The target was a bacterial thioredoxin domain-containing protein.

Target sequence: MNLKKAPELITSEWVNGDDVPPTLEGLSGRVILLECFQMLCPGCVSHALPQARRADLAFRDKGLVVLGLHSVFEHHEAQGHRAALAAFMHENRITFPVAIDAPATTGFIPQTMTRYGMQGTPTTLLIDAGGHIRMQRFGSITDLELGVAIGSLLNEAGEPAAPTTP

Starting minibinder sequence: DIDFFFFFFFFFGNGDADLAEFVLRTIEAYERQYERMKRFYERFASKVDPEDRRYLRLLLKYYKKMIEKWRRMLRRM

Co-folded model of the target and the binder:
Amino acid sequence: MNLKKAPELITSEWVNGDDVPPTLEGLSGRVILLECFQMLCPGCVSHALPQARRADLAFRDKGLVVLGLHSVFEHHEAQGHRAALAAFMHENRITFPVAIDAPATTGFIPQTMTRYGMQGTPTTLLIDAGGHIRMQRFGSITDLELGVAIGSLLNEAGEPAAPTTP
Amino acid sequence: DIDFFFFFFFFFGNGDADLAEFVLRTIEAYERQYERMKRFYERFASKVDPEDRRYLRLLLKYYKKMIEKWRRMLRRM
């Protein structure tokens, strides 16, 4: 099996993050759900963000870390500012950390979206405890499919590594 | 507009097989977002600097535009 190591996120800011912004390397040992969204994206507001919040509530005590990535590639004038995102998160009770995807230096596609080859929003990623991408889904995922995938990865993270002896 | 429907229909399969239900759910989600952001603005705008207030108003404007756009789509179905 050829597992792909998840590239680090390229971010300009974090909302609801700690003093030290999270990194994928720093979260090694945890299963990560990364929800890539836009506040004006129809599938994001109707399905993916409510789903990410449900996953956070259901699995945060079981080893899941949920992160959001606000990957703005359209309507930049309405979506590109931290203040609007922070208000949106407050009113939607989004308490998991959300990064702002670093804006493009050329063009309009932000840098993490480009690095991961994302097709648009919503995009849901699952990254296993070893830092490898196990799912990258553009569009919708059912709660049953997502829950089974999360549960399977959490079980893998709980398996002991082969012992090493000095 | 029709390309927009096909794009989202291909990429947002769920337990609901009905396109009309997806459109209705999306309108409701946008309406909720509009009301949430409007409530935030009414309660906190005086405590937010003028530039941030402008961005909040712009987001409200765009939610209202999305609601009207999706309602037009529904009426044509």
């Amino acid at each position: 099996m050829n597992l792909k190591k998840a590239p680090e996120l390229i971010t300009s800011e974090w909302v609801n993050g700690d003093d030290v912004p999270p990194t994928l390397e720093g979260l090694s040992g945890r299963v990560i759900l990364l929800e890539c969204f836009q506040m004006l994206c129809p599938g994001c507001v109707s399905h993916a963000l409510p789903q990410a919040r449900r996953a956070d509530l259901a699995f945060r005590d079981k080893g899941l870390v949920v992160l959001g990535l606000h990957s703005v590639f359209e309507h930049h004038e309405a979506q590109g500012h931290r203040a609007a995102l922070a208000a949106f998160m407050h009113e939607n009770r989004i308490t998991f950390p959300v990064a702002i995807d670093a804006p493009a230096t050329t063009g309009f596609i932000p840098q993490t979206m480009t690095r991961y080859g994302m097709q648009g929003t919503p995009t849901t990623l699952l990254i296993d405890a070893g830092g490898h991408i196990r799912m990258q889904r553009f569009g919708s995922i059912t709660d049953l499919e997502l829950g089974v995938a999360i549960g399977s990865l959490l079980n893998e993270a709980g398996e002991p590594a082969a012992p090493t002896t000095p | 507009d029709i390309d927009f429907f096909f794009f989202f229909f291909f990429f947002f399969g769920n337990g609901d097989a009905d396109l009309a239900e997806f459109v209705l759910r999306t309108i409701e989600a946008y309406e909720r977002q509009y009301e949430r952001m409007k409530r935030f603005y009414e309660r906190f705008a005086s405590k937010v600097d003028p530039e941030d207030r402008r961005y909040l108003r712009l987001l409200l404007k765009y939610y209202k535009k999305m609601i009207e756009k999706w309602r037009r789509m529904l009426r044509r179905m």

All structures and binding outcomes described here were predicted by computation, and none was measured.

The first step applied Phe12Met/Asn14Ser/Arg39Asn/Phe40Val to the binder. Phe12 had rested on target Pro122 and Gly139, Asn14 had grazed Ser140, Arg39 had formed a salt bridge with Glu91, and Phe40 had covered Ala87 and Glu91. The variant ranked far lower than the parent sequence and was dropped. It could not be placed reliably on the target, perhaps because a charge pair and a broad ring were removed together.

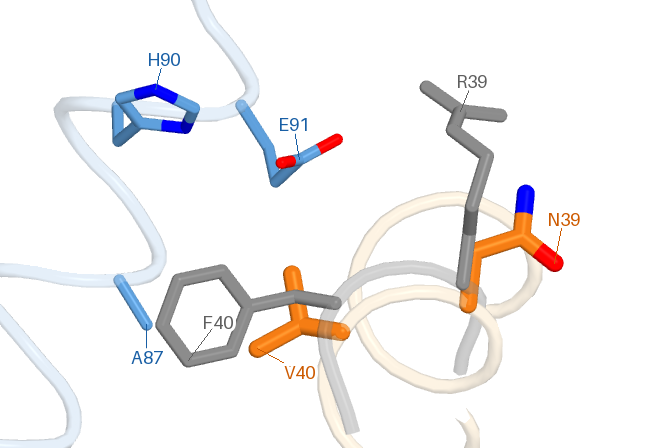
Phe40Val/Arg39Asn near target Ala87, His90 and Glu91, with old side chains gray, new ones orange and target residues blue. Dashes in these pictures mark polar contacts in a single prediction; the description keeps to bonds found in a majority of the models.

Phe11Lys/Phe40Met/Phe44Met/Leu58Phe also replaced binder Phe40. Among the other residues, Phe11 had shared a backbone hydrogen bond with target Ser140, Phe44 had brushed His90, and Leu58 had lain against Glu77 and Ala78. The set was predicted to be severely damaging. No dependable binding geometry emerged, and flexible methionines may have been poor substitutes for flat rings.

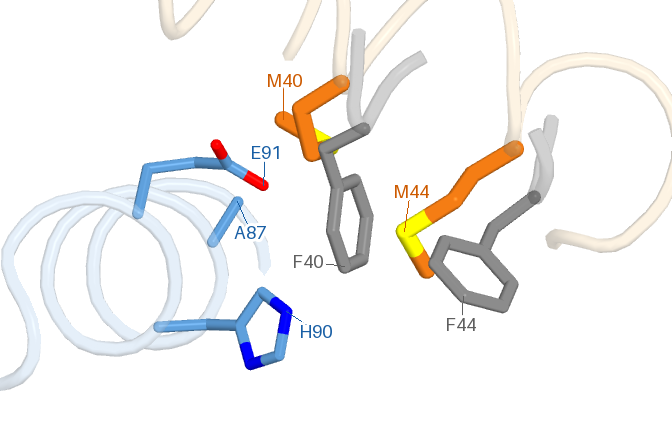
Phe40Met/Phe44Met beside target Ala87, His90 and Glu91.

In Arg25Asn/Gln33Asn/Arg36Glu/Leu58Phe, the Leu58 edit returned in new company. Binder Arg25 had skimmed target Ser46 and His47, Gln33 had touched Val45 and Phe88, and Arg36 had touched Glu91, with the latter two both hydrogen-bonded to Asn92. These edits were expected to reduce affinity sharply, and the binder's position became uncertain. Asparagine may have been too short, while glutamate probably repelled target Glu91.

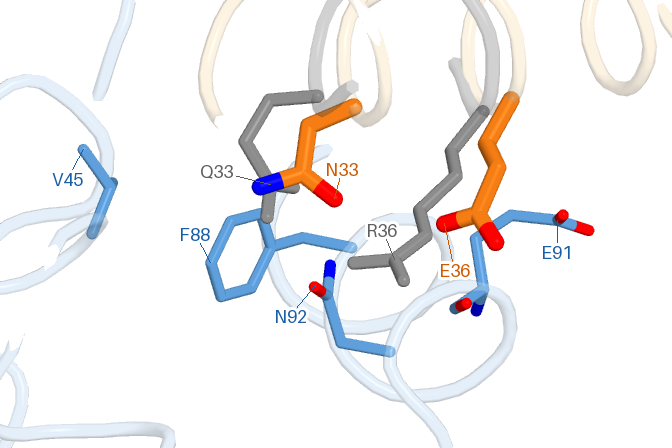
Gln33Asn/Arg36Glu laid onto the parent's pose, with target Val45, Phe88, Glu91 and Asn92.

Arg36Gln/Tyr55Phe changed the same arginine and a tyrosine that leaned on target His81. The pair came out far behind in the prediction. Phe55 kept its contact, but Gln36 bonded to the backbone of target Glu91 instead of Asn92. The binder also shifted, bringing its Asp3 near the like charge of target Glu74. Either the exchanged bond or this repulsion could have contributed.

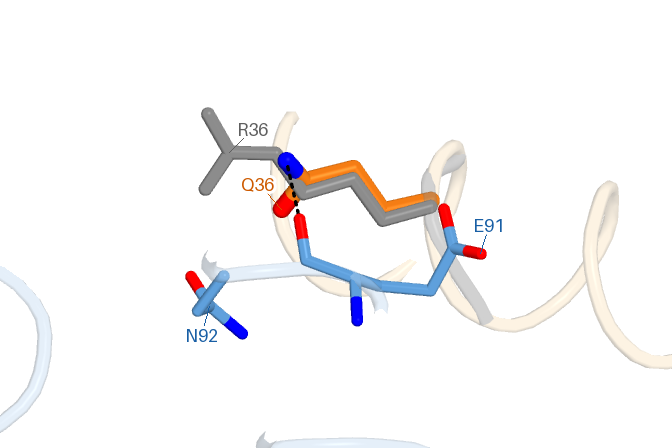
Arg36Gln with target Glu91 and Asn92.

Phe4Met/Leu58Gln altered one residue with no lasting target contact and the leucine beside target Glu77 and Ala78. It was predicted to destabilize the complex greatly, so the starting design remained the parent sequence. Gln58 reached only Ala78, binder Tyr63 lost its packing against target Met39, and binder Gly13 lost a hydrogen bond to Ser140. A polar side chain may have loosened this edge of the interface.

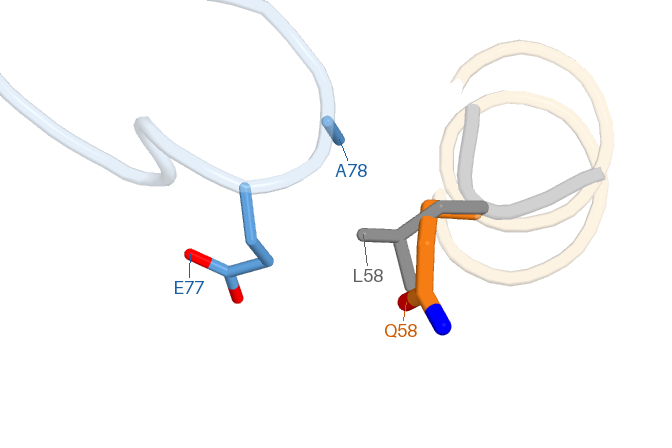
Leu58Gln next to target Glu77 and Ala78.

The next step was Phe6Ser/Gly15Ala/Leu19Glu/Leu56Val, where only Leu56 had made a steady contact, with target Ala84. The variant ranked higher and became the parent sequence. The smaller Val56 just grazed target Ala83 and Ala87, while binder Leu59 took over Ala84, Tyr30 settled against Leu40, and Phe44 against His90. Contacts with target Phe88, Gly139 and Ser140 were lost. Valine may have let its neighbors seat more closely, although the edits away from the interface could equally have mattered.

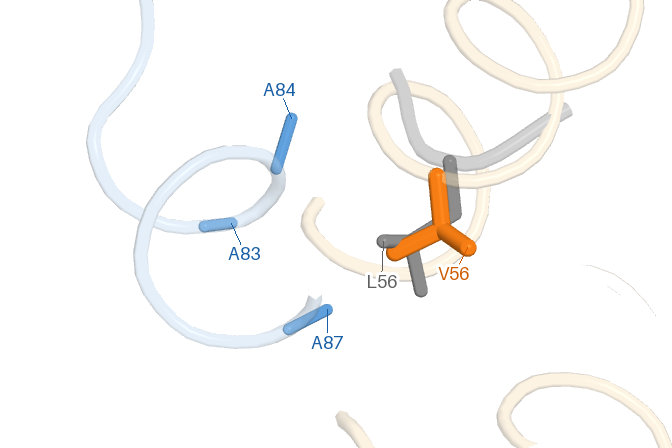
Leu56Val among target Ala83, Ala84 and Ala87.

Ile2Phe/Met37Leu/Tyr62Arg/Tyr63Leu was built on this new parent. Binder Ile2 had no regular partner, whereas Met37 had lain on target Ala87 and Phe88. Tyr62 had fitted among target Leu40, His75, Glu77 and Ala78, hydrogen-bonding to Glu77, and Tyr63 had covered Met39 and Leu40, bonding to the Met39 backbone. Predicted affinity fell steeply, with no trustworthy arrangement of the complex. Removing rings that supplied both packing and hydrogen bonds was a plausible cause.

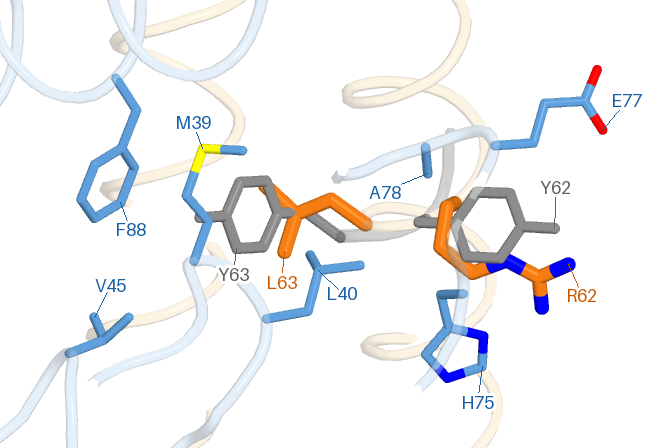
Tyr62Arg/Tyr63Leu facing target Met39, Leu40, His75, Glu77 and Ala78.

Phe7Met/Met37Asn/Tyr55Glu/Tyr63Ile revisited binder Met37 and Tyr63, along with Phe7, which had touched target Phe138, and Tyr55, which had touched His81 and Ala83. It ranked much lower. The model found no convincing placement, possibly because so much nonpolar surface disappeared along with the Tyr63 hydroxyl.

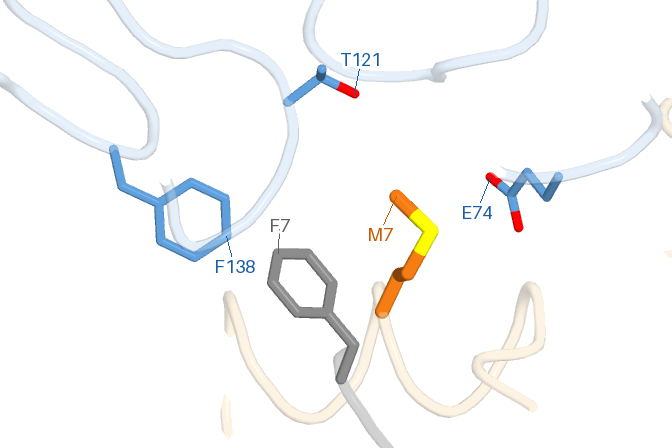
Phe7Met laid onto the parent's pose, near target Glu74, Thr121 and Phe138.

Tyr30Gln/Phe40Ile replaced two rings on the binder's second helix. Tyr30 had pressed against target Leu40 and Pro42 and bonded to the Leu40 backbone, while Phe40 had spanned Ala87, His90 and Glu91. The pair was predicted to be highly damaging and gave no clear binding mode. Neither replacement was likely to match the reach and flat face of an aromatic side chain.

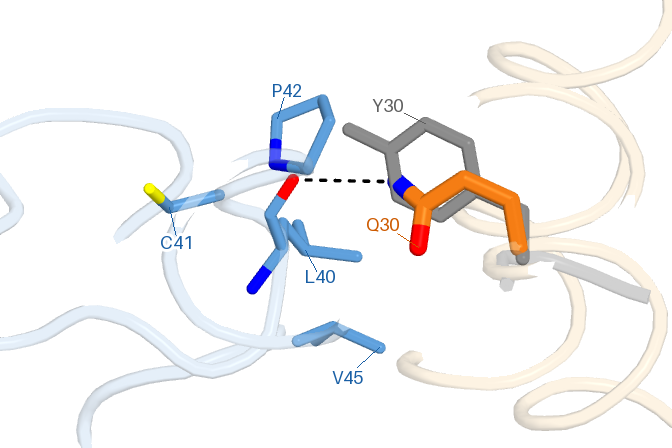
Tyr30Gln beside target Leu40, Cys41, Pro42 and Val45.

Ile2Ala/Phe7Tyr/Ala29Pro/Gln33Arg came next. Binder Phe7 had met target Phe138, Ala29 had sat against Val45 and Ser46, and Gln33 had linked Val45 and Asn92. The prediction put the variant far behind. Arg33 kept both partners, but the binder moved: Tyr7 merely brushed target Thr121, Arg36 lost its bond to Asn92, and Met37 and Phe40 left Ala87. Proline, which lacks a backbone hydrogen-bond donor, may have distorted the helix.

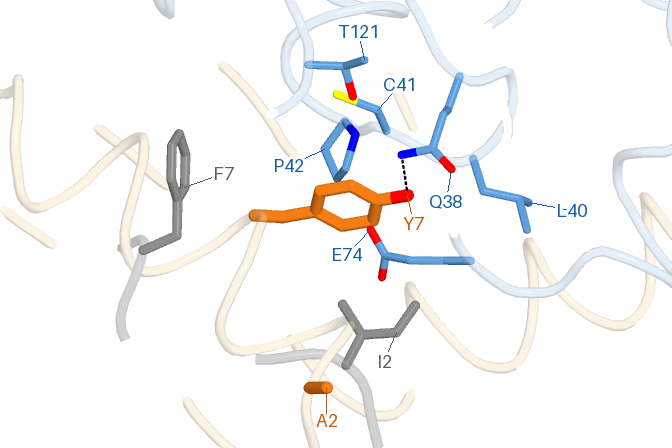
Phe7Tyr/Ile2Ala with the old binder laid onto the new pose, near target Leu40, Pro42, Glu74 and Thr121.

Arg36Gln/Tyr62Phe edited the side chains hydrogen-bonded to target Asn92 and Glu77, respectively. It was expected to reduce affinity greatly. Phe62 retained the ring's packing but could not bond to Glu77, Gln36 again turned to the target's Glu91 backbone, and binder Phe7 left Phe138. This suggested that one or both of the original hydrogen bonds mattered.

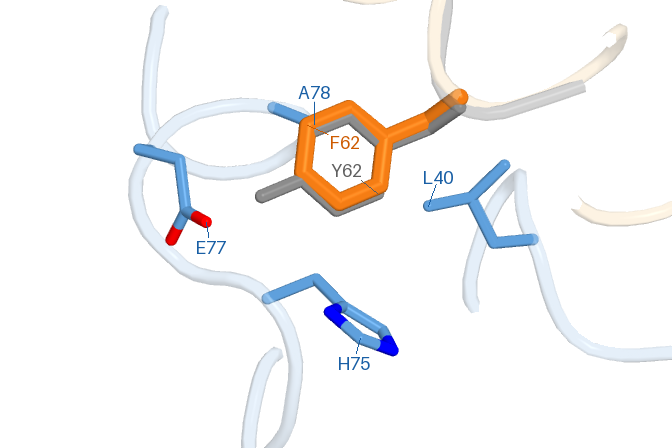
Tyr62Phe among target Leu40, His75, Glu77 and Ala78.

With Ile2His/Gln33Leu/Phe44Lys/Tyr55Ser, the contacts involved were binder Gln33 with target Val45 and Asn92, Phe44 with His90, and Tyr55 with His81 and Ala83. The result ranked far lower. Leu33 gained target Phe88 but gave up the Asn92 bond, Lys44 made no lasting contact, and Ser55 kept His81 while bonding to the Ala78 backbone. Binder Tyr30 also moved its bond from target Leu40 to Cys41. The new contacts apparently did not repay the losses.

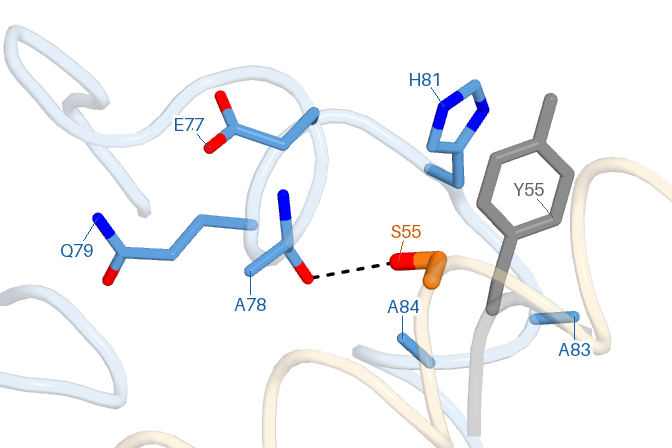
Tyr55Ser near target Ala78, His81 and Ala83.

Thr26Glu/Leu59Trp exchanged a threonine on target Pro42 and a leucine nestled among target Met39, Leu40 and Ala84. It was predicted to destabilize the complex severely, and no reliable geometry was found. Tryptophan may have overfilled the leucine's space, though a charge beside the nonpolar proline could also have been costly.

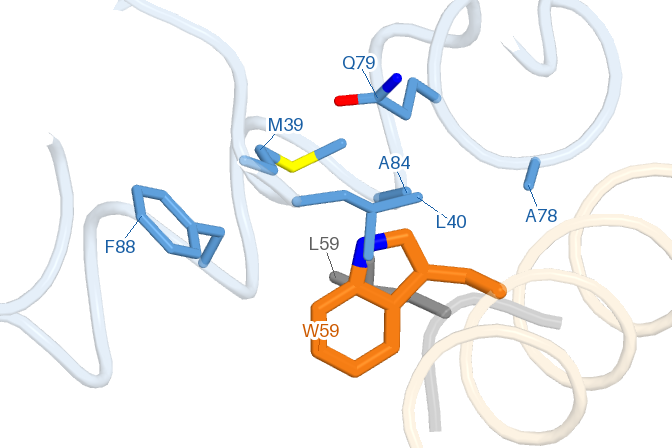
Leu59Trp among target Met39, Leu40, Ala84 and Phe88.

Tyr30Leu/Arg36Ile/Met37Asp/Tyr63Trp replaced the binder's hydrogen-bond partners for target Leu40, Asn92 and Met39, plus the methionine over Ala87 and Phe88. It came out far behind in the prediction, without a settled position on the target. Lost bonds and an aspartate facing a nonpolar patch were both reasonable explanations.

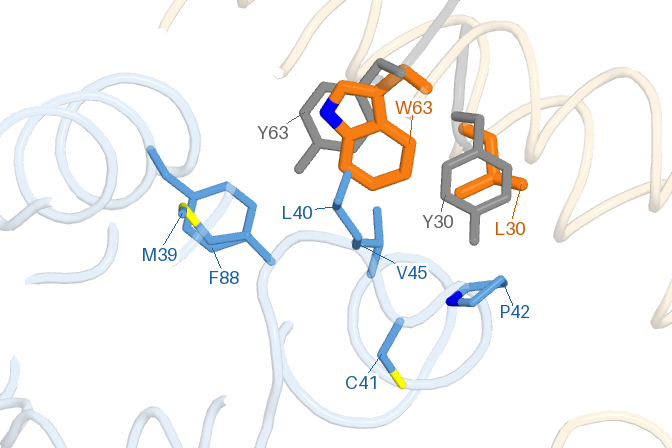
Tyr63Trp/Tyr30Leu by target Met39, Leu40, Pro42 and Val45.

Phe40Ile/Leu59Phe changed the ring over target Ala87, His90 and Glu91 and the leucine against Met39, Leu40 and Ala84. Expected affinity dropped sharply, and the binding mode was unresolved. The result fitted a need for a ring at binder position 40 and limited room at 59, but could not separate the two.

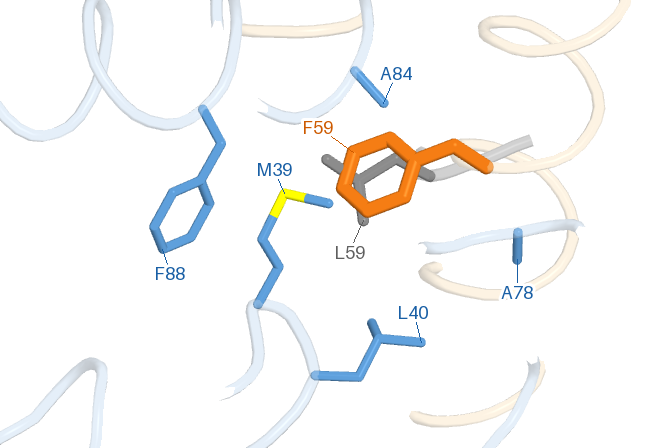
Leu59Phe with target Met39, Leu40, Ala84 and Phe88.

Arg36Lys/Phe44Tyr edited the arginine at target Glu91 and Asn92 and the ring on His90. The pair was predicted to be advantageous and was carried forward. Lys36 still lay along Glu91 and bonded to Asn92, Tyr44 stayed on His90, and binder Phe7 let go of target Phe138. Unlike glutamine, glutamate or isoleucine, lysine preserved a long, positive side chain beside the acidic Glu91. That probably explained why it fitted, but the contacts did not account for the gain.

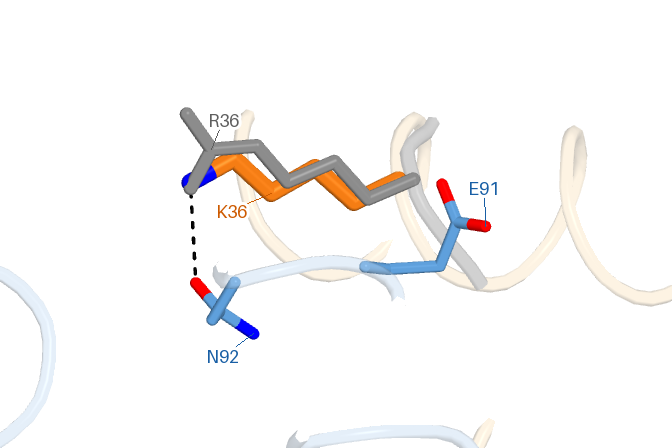
Arg36Lys beside target Glu91 and Asn92.

The best design overall carried Phe6Ser/Gly15Ala/Leu19Glu/Arg36Lys/Phe44Tyr/Leu56Val. It ranked higher than the start and had a confidently predicted interface.

Final sequence: DIDFFSFFFFFFGNADADEAEFVLRTIEAYERQYEKMKRFYERYASKVDPEDRRYVRLLLKYYKKMIEKWRRMLRRM

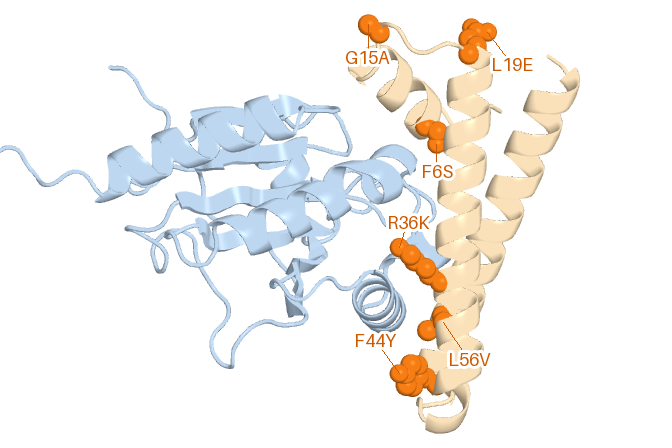
The whole final complex, with the target pale blue, the binder pale orange and side chains that differ from the start as orange spheres.

The predictions favored a binder that gripped this target with its second and third helices, while the first helix's contacts appeared dispensable. Around target Met39, Leu40 and Pro42, they favored tyrosines at binder positions 30 and 63, combining ring packing with bonds to the target backbone, and a compact leucine at 59. Binder Tyr62 added packing and a bond to target Glu77, with Tyr55 against His81. Along the target helix from Ala87 to Asn92, the preferred binder residues were a nonpolar Met37, rings at 40 and 44, and hydrogen-bond partners for Asn92: glutamine at 33 and a long, positive side chain at 36.

Because every step combined edits, these preferences remained inferences. The predictions argued against removing the rings at binder positions 30, 40, 62 and 63, enlarging Leu59 to an aromatic residue, making 37 or 58 polar, losing the positive charge at 36, or putting proline in the second helix.